Reading a nanobody interface with a LamG domain-containing protein

The target, a LamG domain-containing protein: MEFWVKKDKIQWNDGLIEVLVNLTSKNKNGSIFIVKDSDNKLKFFHVLLGKGRTNVELDVSDLSSSETHHIAATWSVSKKETALYIDGGKKIAKSKIKY

The starting binder, a nanobody: QVQLQESGGGLVQAGGSLRLSCAASAATFILYDFGWYRQAPGKERAAAAAADADGGTSAADSVKGRFTISRDNAKNTVYLQMNSLKPEDTAVYYCAAPGISGSSRDYWGQGTQVTVSS

The predicted pose of the binder on its target:
């Protein structure tokens, strides 16, 4: 999935939680979140309730709130990999799915 | 911003039961582990029970078999069922959500008083 965060829509370094994506299944057994957390990291969570969860994170405290930023997040069961990309790969994080 | 609010405390006779509730104001509720902690007069705050985000639960040895933690993800609520209460269970009970990572903020409720009379 991918999307743009327009300039002046978010403060990247304010220590507050901002939920950018919340795709929760009807029965709440599976969820996808993209969250700027209280530690000023952007976190991509893939959650299977009762099985486990996997996340990747990037420090976003240095992003300018006066600029528009591109966010991309990928999830592959076959590769057992999650990834988070900012601004076409200026920041990248990857993690293995642990379930 | 995560806000936790406990309810259900009160005065109860020994051998009785109480159910505590912790309402969480967070769209991210399912990402957190939760715990119930208690602080008796003159003692340090200690863990009583925990429920992880993956469905695992645990309880301290002093309350094992008597206290049961549960969570309702649909209602964003954590419960502590307390049975066979004893005077030594008298304490302020706190709901807490540890930070998702070591650099993340922990969240605590204001506490609810439980008093068990003999």
């Amino acid at each position: 999935m991918e999307f743009w965060v327009k300039k002046d829509k978010i403060q990247w370094n304010d220590g507050l939680i901002e939920v950018l994506v919340n795709l929760t299944s009807k029965n709440k057994n599976g969820s996808i979140f993209i969250v700027k957390d209280s530690d000023n990291k952007l976190k991509f969570f893939h959650v299977l309730l009762g099985k486990g969860r996997t996340n990747v994170e990037l420090d976003v405290s240095d992003l300018s709130s006066s600029e528009t930023h591109h966010i991309a997040a990928t999830w592959s069961v076959s590769k057992k990999e999650t990834a988070l990309y900012i601004d076409g790969g200026k920041k990248i994080a990857k993690s293995k799915i642990k379930y | 911003q995560v806000q936790l609010q406990e309810s259900g405390g009160g005065l109860v006779q020994a051998g009785g039961s109480l159910r505590l509730s912790c309402a969480a104001s967070a769209a991210t509720f399912i990402l957190y582990d939760f715990g119930w902690y208690r602080q008796a007069p003159g003692k340090e705050r200690a863990a009583a029970a925990a429920a992880d985000a993956d469905g695992g639960t645990s309880a301290a040895d002093s309350v094992k078999g008597r206290f049961t933690i549960s969570r309702d993800n649909a209602k964003n609520t954590v419960y502590l069922q307390m049975n066979s209460l004893k005077p030594e269970d008298t304490a302020v009970y706190y709901c807490a959500a540890p930070g998702i990572s070591g650099s993340s903020r922990d969240y605590w409720g204001q506490g609810t008083q439980v008093t068990v009379s003999s």

The site is a stretch of target strands and loops, with hydrophobic Ile17, Phe33, Phe45 and Val47 alongside charged Asp37, Asp39, Lys43 and Arg53. The nanobody approaches mainly through its CDR1 and CDR3 loops. Residues are numbered sequentially along each chain, not by an antibody scheme.

Every structure and every effect on binding here is computed, not measured. Each variant is compared with the template, the best design so far.

Against the starting template, is binding predicted to improve with Ile30Leu + Ala53Val? Yes, it improves. In CDR2, Ala53 only grazed the target, whereas Val53 rests on target Gly52 and forms a backbone hydrogen bond with target Gly50. In CDR1, Leu30 touches target Phe33 more lightly than Ile30 did, and binder Asp33 gains a salt bridge to target Arg53. Closer CDR2 contact may explain the gain, and both substitutions enter the template.

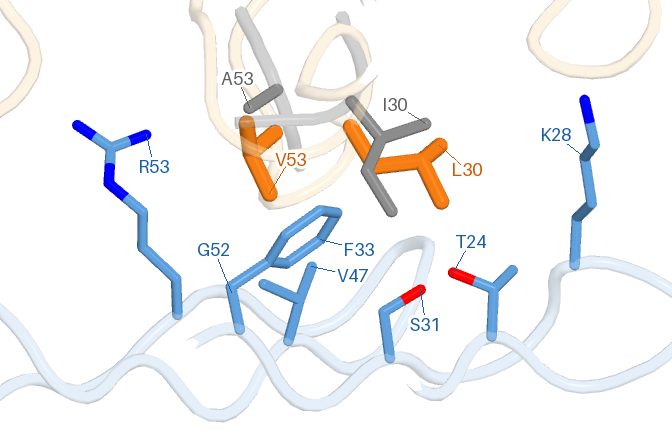
Ala53Val and Ile30Leu near target Phe33, Val47, Gly52 and Arg53, with old side chains gray, new ones orange and target residues blue. Throughout, dashed lines are the polar contacts of just the one model drawn; the discussion ignores those that don't recur across predictions.

Gain, loss or no change from Asp33Ile + Val53Glu + Ser103Arg? A large predicted loss, with no reliable pose. Isoleucine cannot keep Asp33's salt bridge to target Arg53, glutamate brings charge where valine met target Gly52, and arginine adds bulk in CDR3 near target Asp39. Any of these could be responsible.

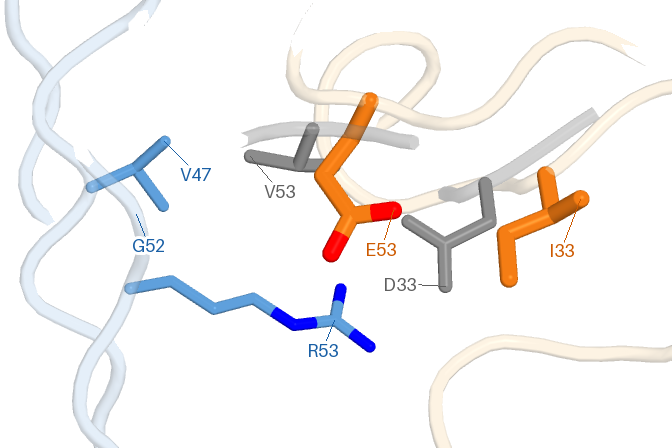
Val53Glu and Asp33Ile with target Val47, Gly52 and Arg53.

Does Leu30Ile + Ile100Phe damage predicted binding? It doesn't; binding is about stable. Ile30 lies against target Ser31, Phe33 and Leu49, while Phe100 in CDR3 keeps isoleucine's contact with target Asp37 and Phe45. Binder Ser101 trades target Lys43 for Asp39, and the salt bridge disappears. These changes may offset each other, and the template stays.

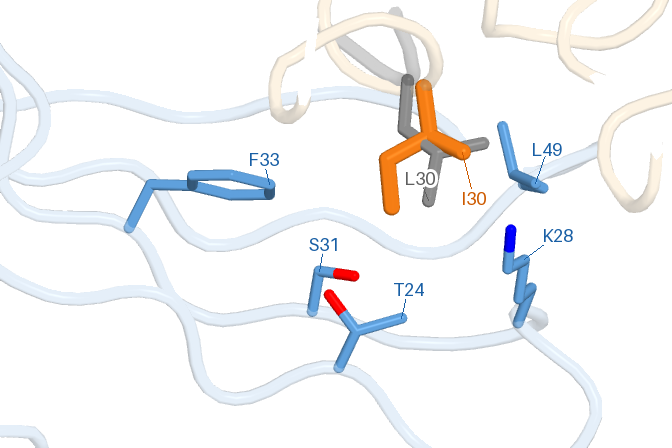
Leu30Ile with target Ser31, Phe33 and Leu49.

Is predicted binding enhanced by Leu31Asp + Ser101His? No, it is greatly diminished, and no trustworthy pose emerges. Leu31 covered target Phe33 and Phe45, an oily surface where a carboxylate would lose water without compensation. Histidine also replaces the small hydroxyl that bonded to target Lys43 and Glu57, so the cause is uncertain.

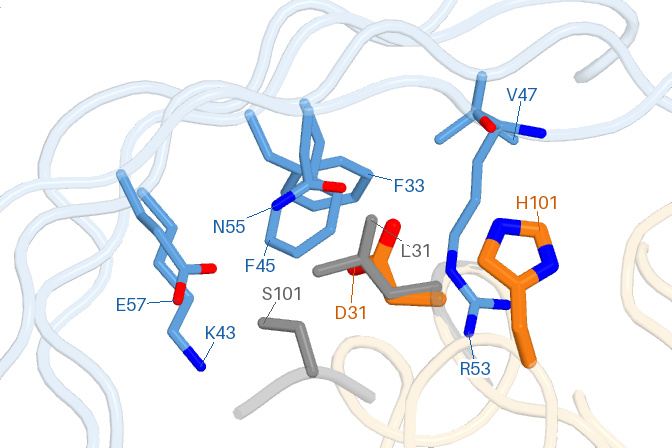
Leu31Asp and Ser101His laid onto the earlier pose, with target Phe33, Lys43, Phe45 and Glu57.

Does Leu31Arg + Ser104Asp improve on the template's predicted binding? No, it declines sharply, again without a dependable pose. Arginine brings the opposite charge to the same aromatic patch. Ser104 was hydrogen-bonded to target Asp37 and Lys43, and aspartate there might repel Asp37.

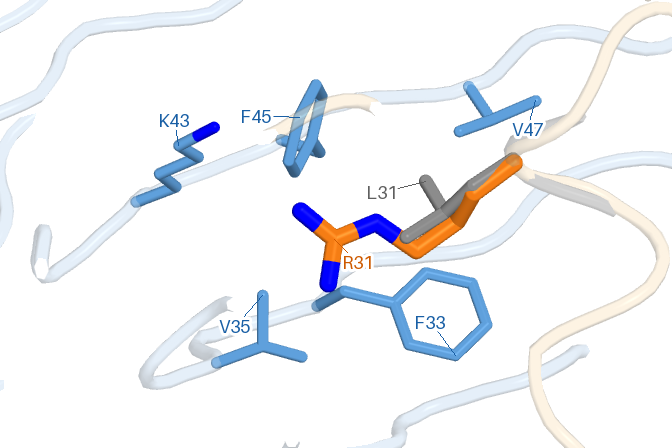
Leu31Arg laid onto the earlier pose, with target Phe33, Val35 and Phe45.

Is Asp52Gly + Ile100Leu + Tyr107Trp a gain, a loss or no change? A predicted gain. Leu100 keeps the contact with target Phe45 and the backbone bond to target Arg53, and the larger Trp107 settles on target Ile17, which tyrosine only brushed. Binder position 52 has no steady contact either way. The side chains of Ser101 and Ser103 now bond to target Asp39, perhaps outweighing the loss of the salt bridge. All three substitutions carry forward.

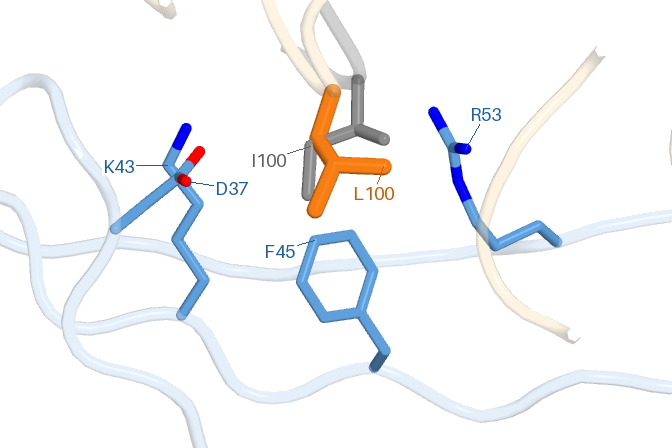
Ile100Leu with target Asp37, Lys43, Phe45 and Arg53.

Is predicted binding damaged by Gly55Met + Leu100Lys? It is, severely. Met55 in CDR2 reaches target Leu49 and Gly50, but Lys100 gives up leucine's hold on target Phe45, and binder Ser101 and Ser103 lose hydrogen bonds. A charge probably suits this hydrophobic spot poorly, though methionine may contribute.

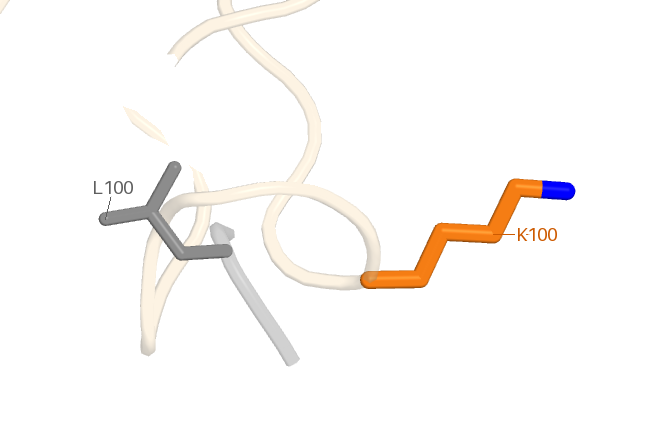
Leu100Lys, with the old binder laid onto the new pose and no target residue close enough to draw.

Does Gly55Tyr + Leu100Tyr + Ser103His enhance predicted binding? No, it falls steeply. Tyr55 meets target Leu49 and Gly50, and Tyr100 lies against target Lys43 and Phase-matched Phe45 while bonding to Asp37. His103, however, loses serine's hydrogen bond to target Asp39, as does binder Ser104. The new aromatic contacts apparently cannot make up for a disturbed CDR3.

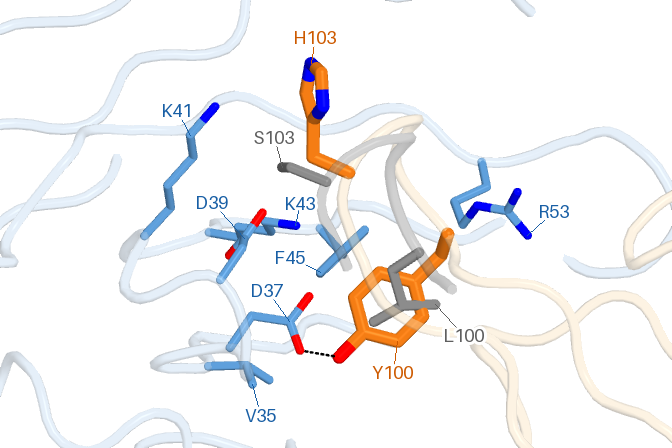
Leu100Tyr and Ser103His with target Asp37, Asp39, Lys43 and Phe45.

Compared with the template, does Leu30Ser + Leu31Val have better predicted binding? No, it is on a par. Ser30 swaps leucine's contact with target Leu49 for a hydrogen bond to target Asn22. The shorter Val31 keeps target Phe33 but loses Phe45. The pose shifts and binder Val53 and Asp54 find new contacts, which may compensate. Neither substitution is kept.

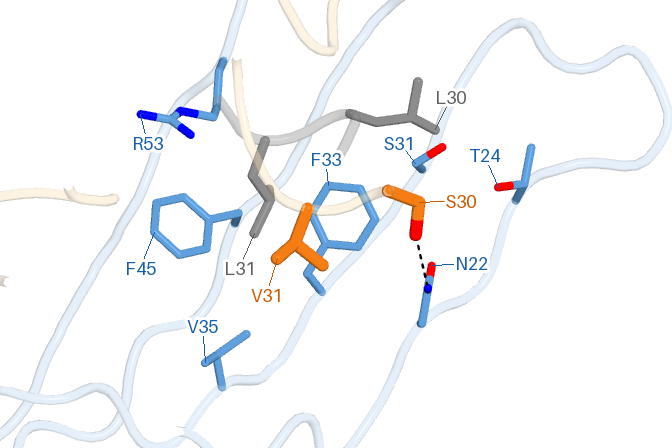
Leu31Val and Leu30Ser with target Asn22, Phe33 and Phe45.

Gain, loss or no change from Tyr32Phe + Trp107Tyr? A gain, as modelled. Without its hydroxyl, Phe32 in CDR1 sits against target Ile17, while the restored Tyr107 merely skims it. One ring seems to take over from the other on this hydrophobic side chain. Binder Ala27 gains a backbone bond to target Asn22 and the salt bridge returns, although binder Gln1 lets go of Ile17. This becomes the template.

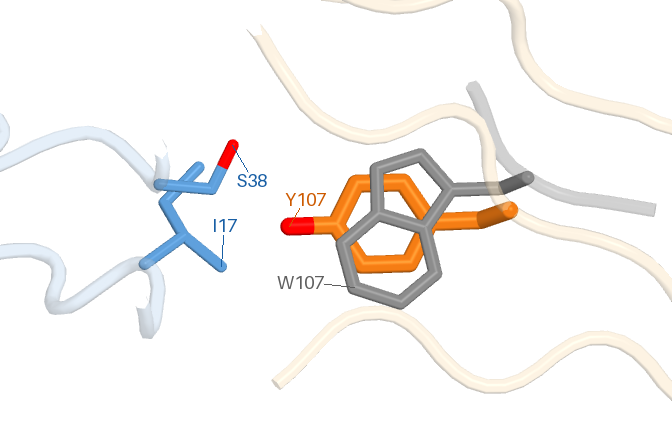
Trp107Tyr with target Ile17 and Ser38.

Does Ser104Gly + Arg105Tyr harm predicted binding? It does; binding suffers greatly. Glycine has no hydroxyl to bond with target Asp37 and Lys43, and Tyr105 loses the backbone bond that arginine made to target Ser38. Neither keeps steady contact, suggesting that this stretch of CDR3 has come loose.

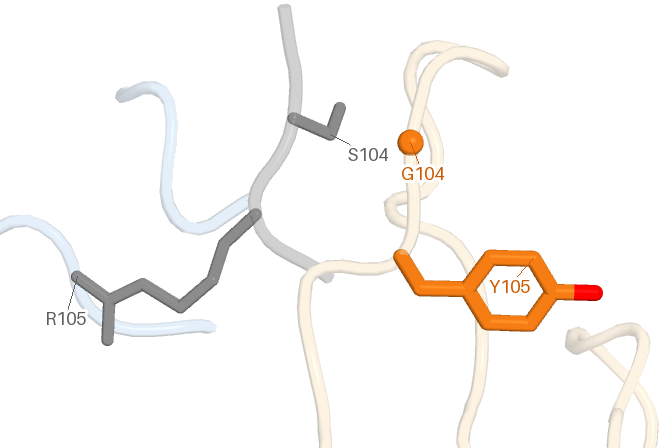
Ser104Gly and Arg105Tyr, with the old binder laid onto the new pose and no target residue close enough to draw.

Is binding expected to be enhanced by Ala26Leu + Asp54Asn + Ser104Arg? No, it is much diminished. Leu26 loses alanine's light touch on target Asn22, and Asn54 stays as marginal as aspartate was. Arg104 makes no steady contact despite the target's aspartates, and binder Ser101 loses its side-chain hydrogen bonds. Serine's fit between target Asp37 and Lys43 probably matters more than added charge.

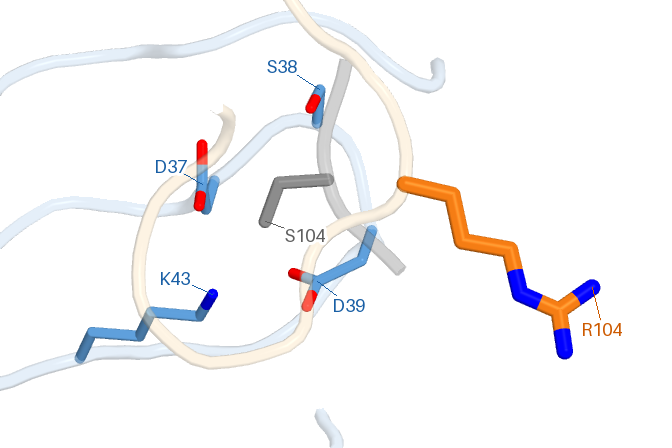
Ser104Arg with target Asp37, Ser38, Asp39 and Lys43.

Does Leu30Arg + Phe34Tyr bind better than the template in the prediction? Yes, it does. Arg30 lies against target Thr24 and Phe33 as leucine did, which its long aliphatic stem allows. Binder position 34 makes no steady contact before or after, and binder Gln1 regains its bond to the target Ile17 backbone. These contacts do little to explain the gain, but both substitutions join the template.

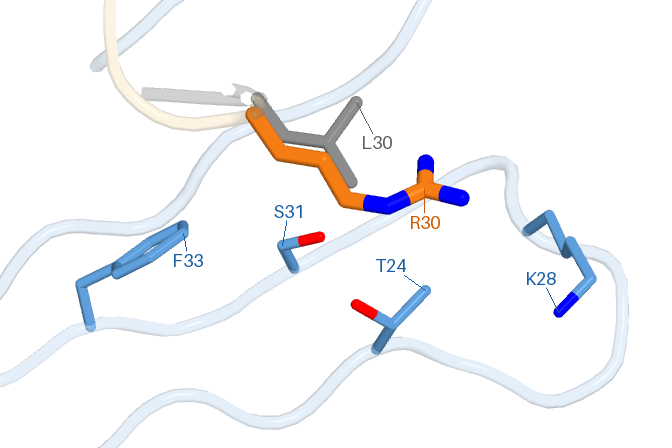
Leu30Arg with target Thr24, Lys28, Ser31 and Phe33.

Does Leu31Ile + Ser101Phe bring gain, loss or no change? A large predicted loss. Ile31 still covers target Phe33 and Phe45 and adds Val35, but lacks the backbone bond to target Arg53. Phe101 abandons serine's hydrogen bonds to target Asp39 and Lys43 and leans on target Phe45, Arg53 and Asn55. Losing that polar link is the likelier cause.

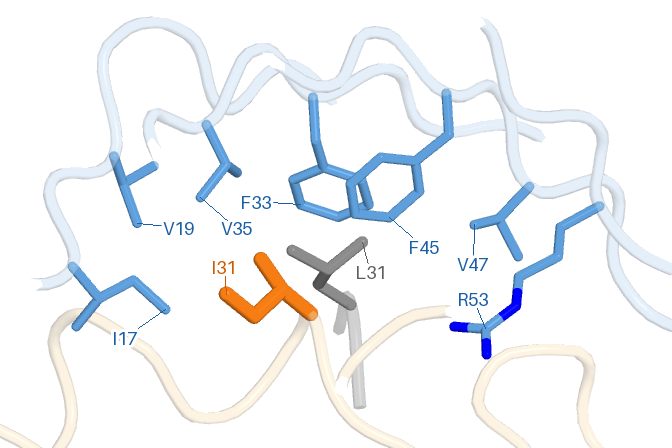
Leu31Ile with target Phe33, Val35, Phe45 and Arg53.

Is Thr28Val + Arg30Tyr predicted to damage binding? It is; binding suffers. Val28, like threonine, only grazes the target. Tyr30 keeps arginine's partners, adds target Leu49 and bonds to target Lys28, yet binder Ser101 and Ser103 lose target Asp39. Extra CDR1 contact may come at the expense of CDR3.

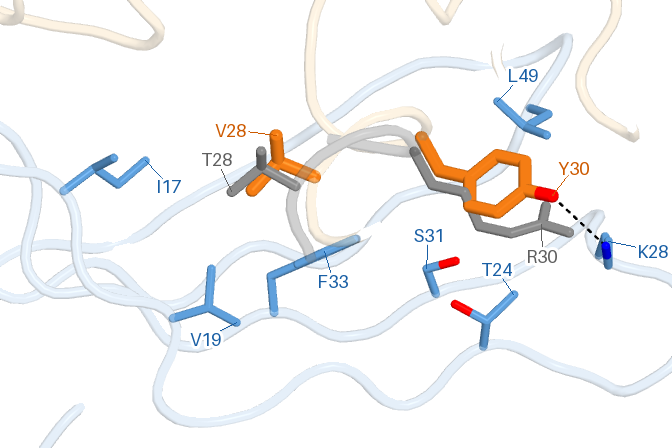
Arg30Tyr and Thr28Val with target Val19, Thr24, Lys28, Phe33 and Leu49.

Is predicted binding enhanced by Leu31Tyr + Val53Ile? No, it drops drastically, leaving no credible pose. Leu31 fitted against target Phe33 and Phe45, and Val53 against target Val47 and Gly52. Both replacements are larger, so crowding is plausible at either site.

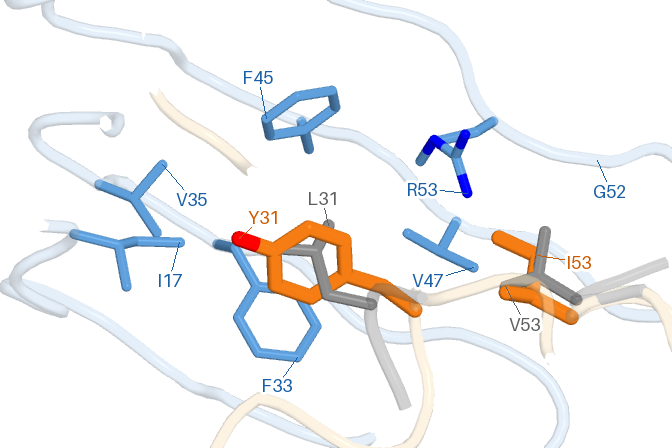
Leu31Tyr and Val53Ile laid onto the earlier pose, with target Phe33, Phe45, Val47 and Gly52.

The best design carries Ile30Arg + Tyr32Phe + Phe34Tyr + Asp52Gly + Ala53Val + Ile100Leu. It has a confidently modelled interface and far better predicted binding than the start.

Its sequence: QVQLQESGGGLVQAGGSLRLSCAASAATFRLFDYGWYRQAPGKERAAAAAAGVDGGTSAADSVKGRFTISRDNAKNTVYLQMNSLKPEDTAVYYCAAPGLSGSSRDYWGQGTQVTVSS

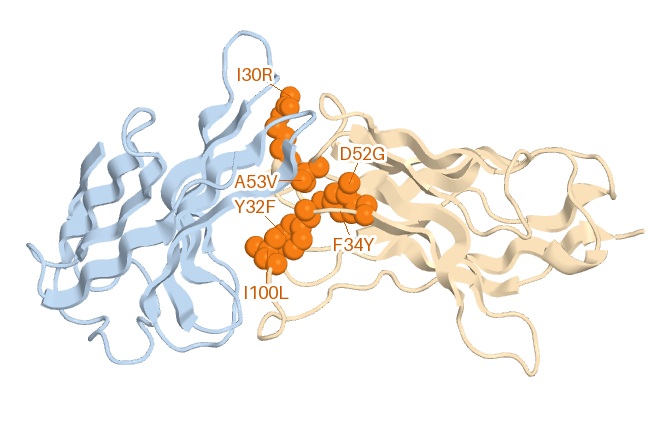
The final complex, with the target pale blue, the binder pale orange and side chains that differ from the start as orange spheres.

What does this target want from a binder? Since substitutions always came in groups, the lessons for single positions are inferences. The predictions favor medium-sized hydrophobic side chains over its aromatic patch: Leu31 on target Phe33 and Phe45, and Leu100 on target Phe45. They also favor Val53 against target Val47 and Gly52, and an aromatic ring such as Phe32 on target Ile17.

In CDR3, they favor small hydroxyls at binder positions 101, 103 and 104, bonding to target Asp37, Asp39 and Lys43, with the Arg105 backbone holding target Ser38. Binder position 30 is more permissive, and the salt bridge from binder Asp33 to target Arg53 comes and goes among well-ranked designs.

The predictions disfavor charge at binder positions 31, 53 and 100, tyrosine at 31, large side chains in place of Gly55, and replacement of those CDR3 serines, even when new contacts appear elsewhere.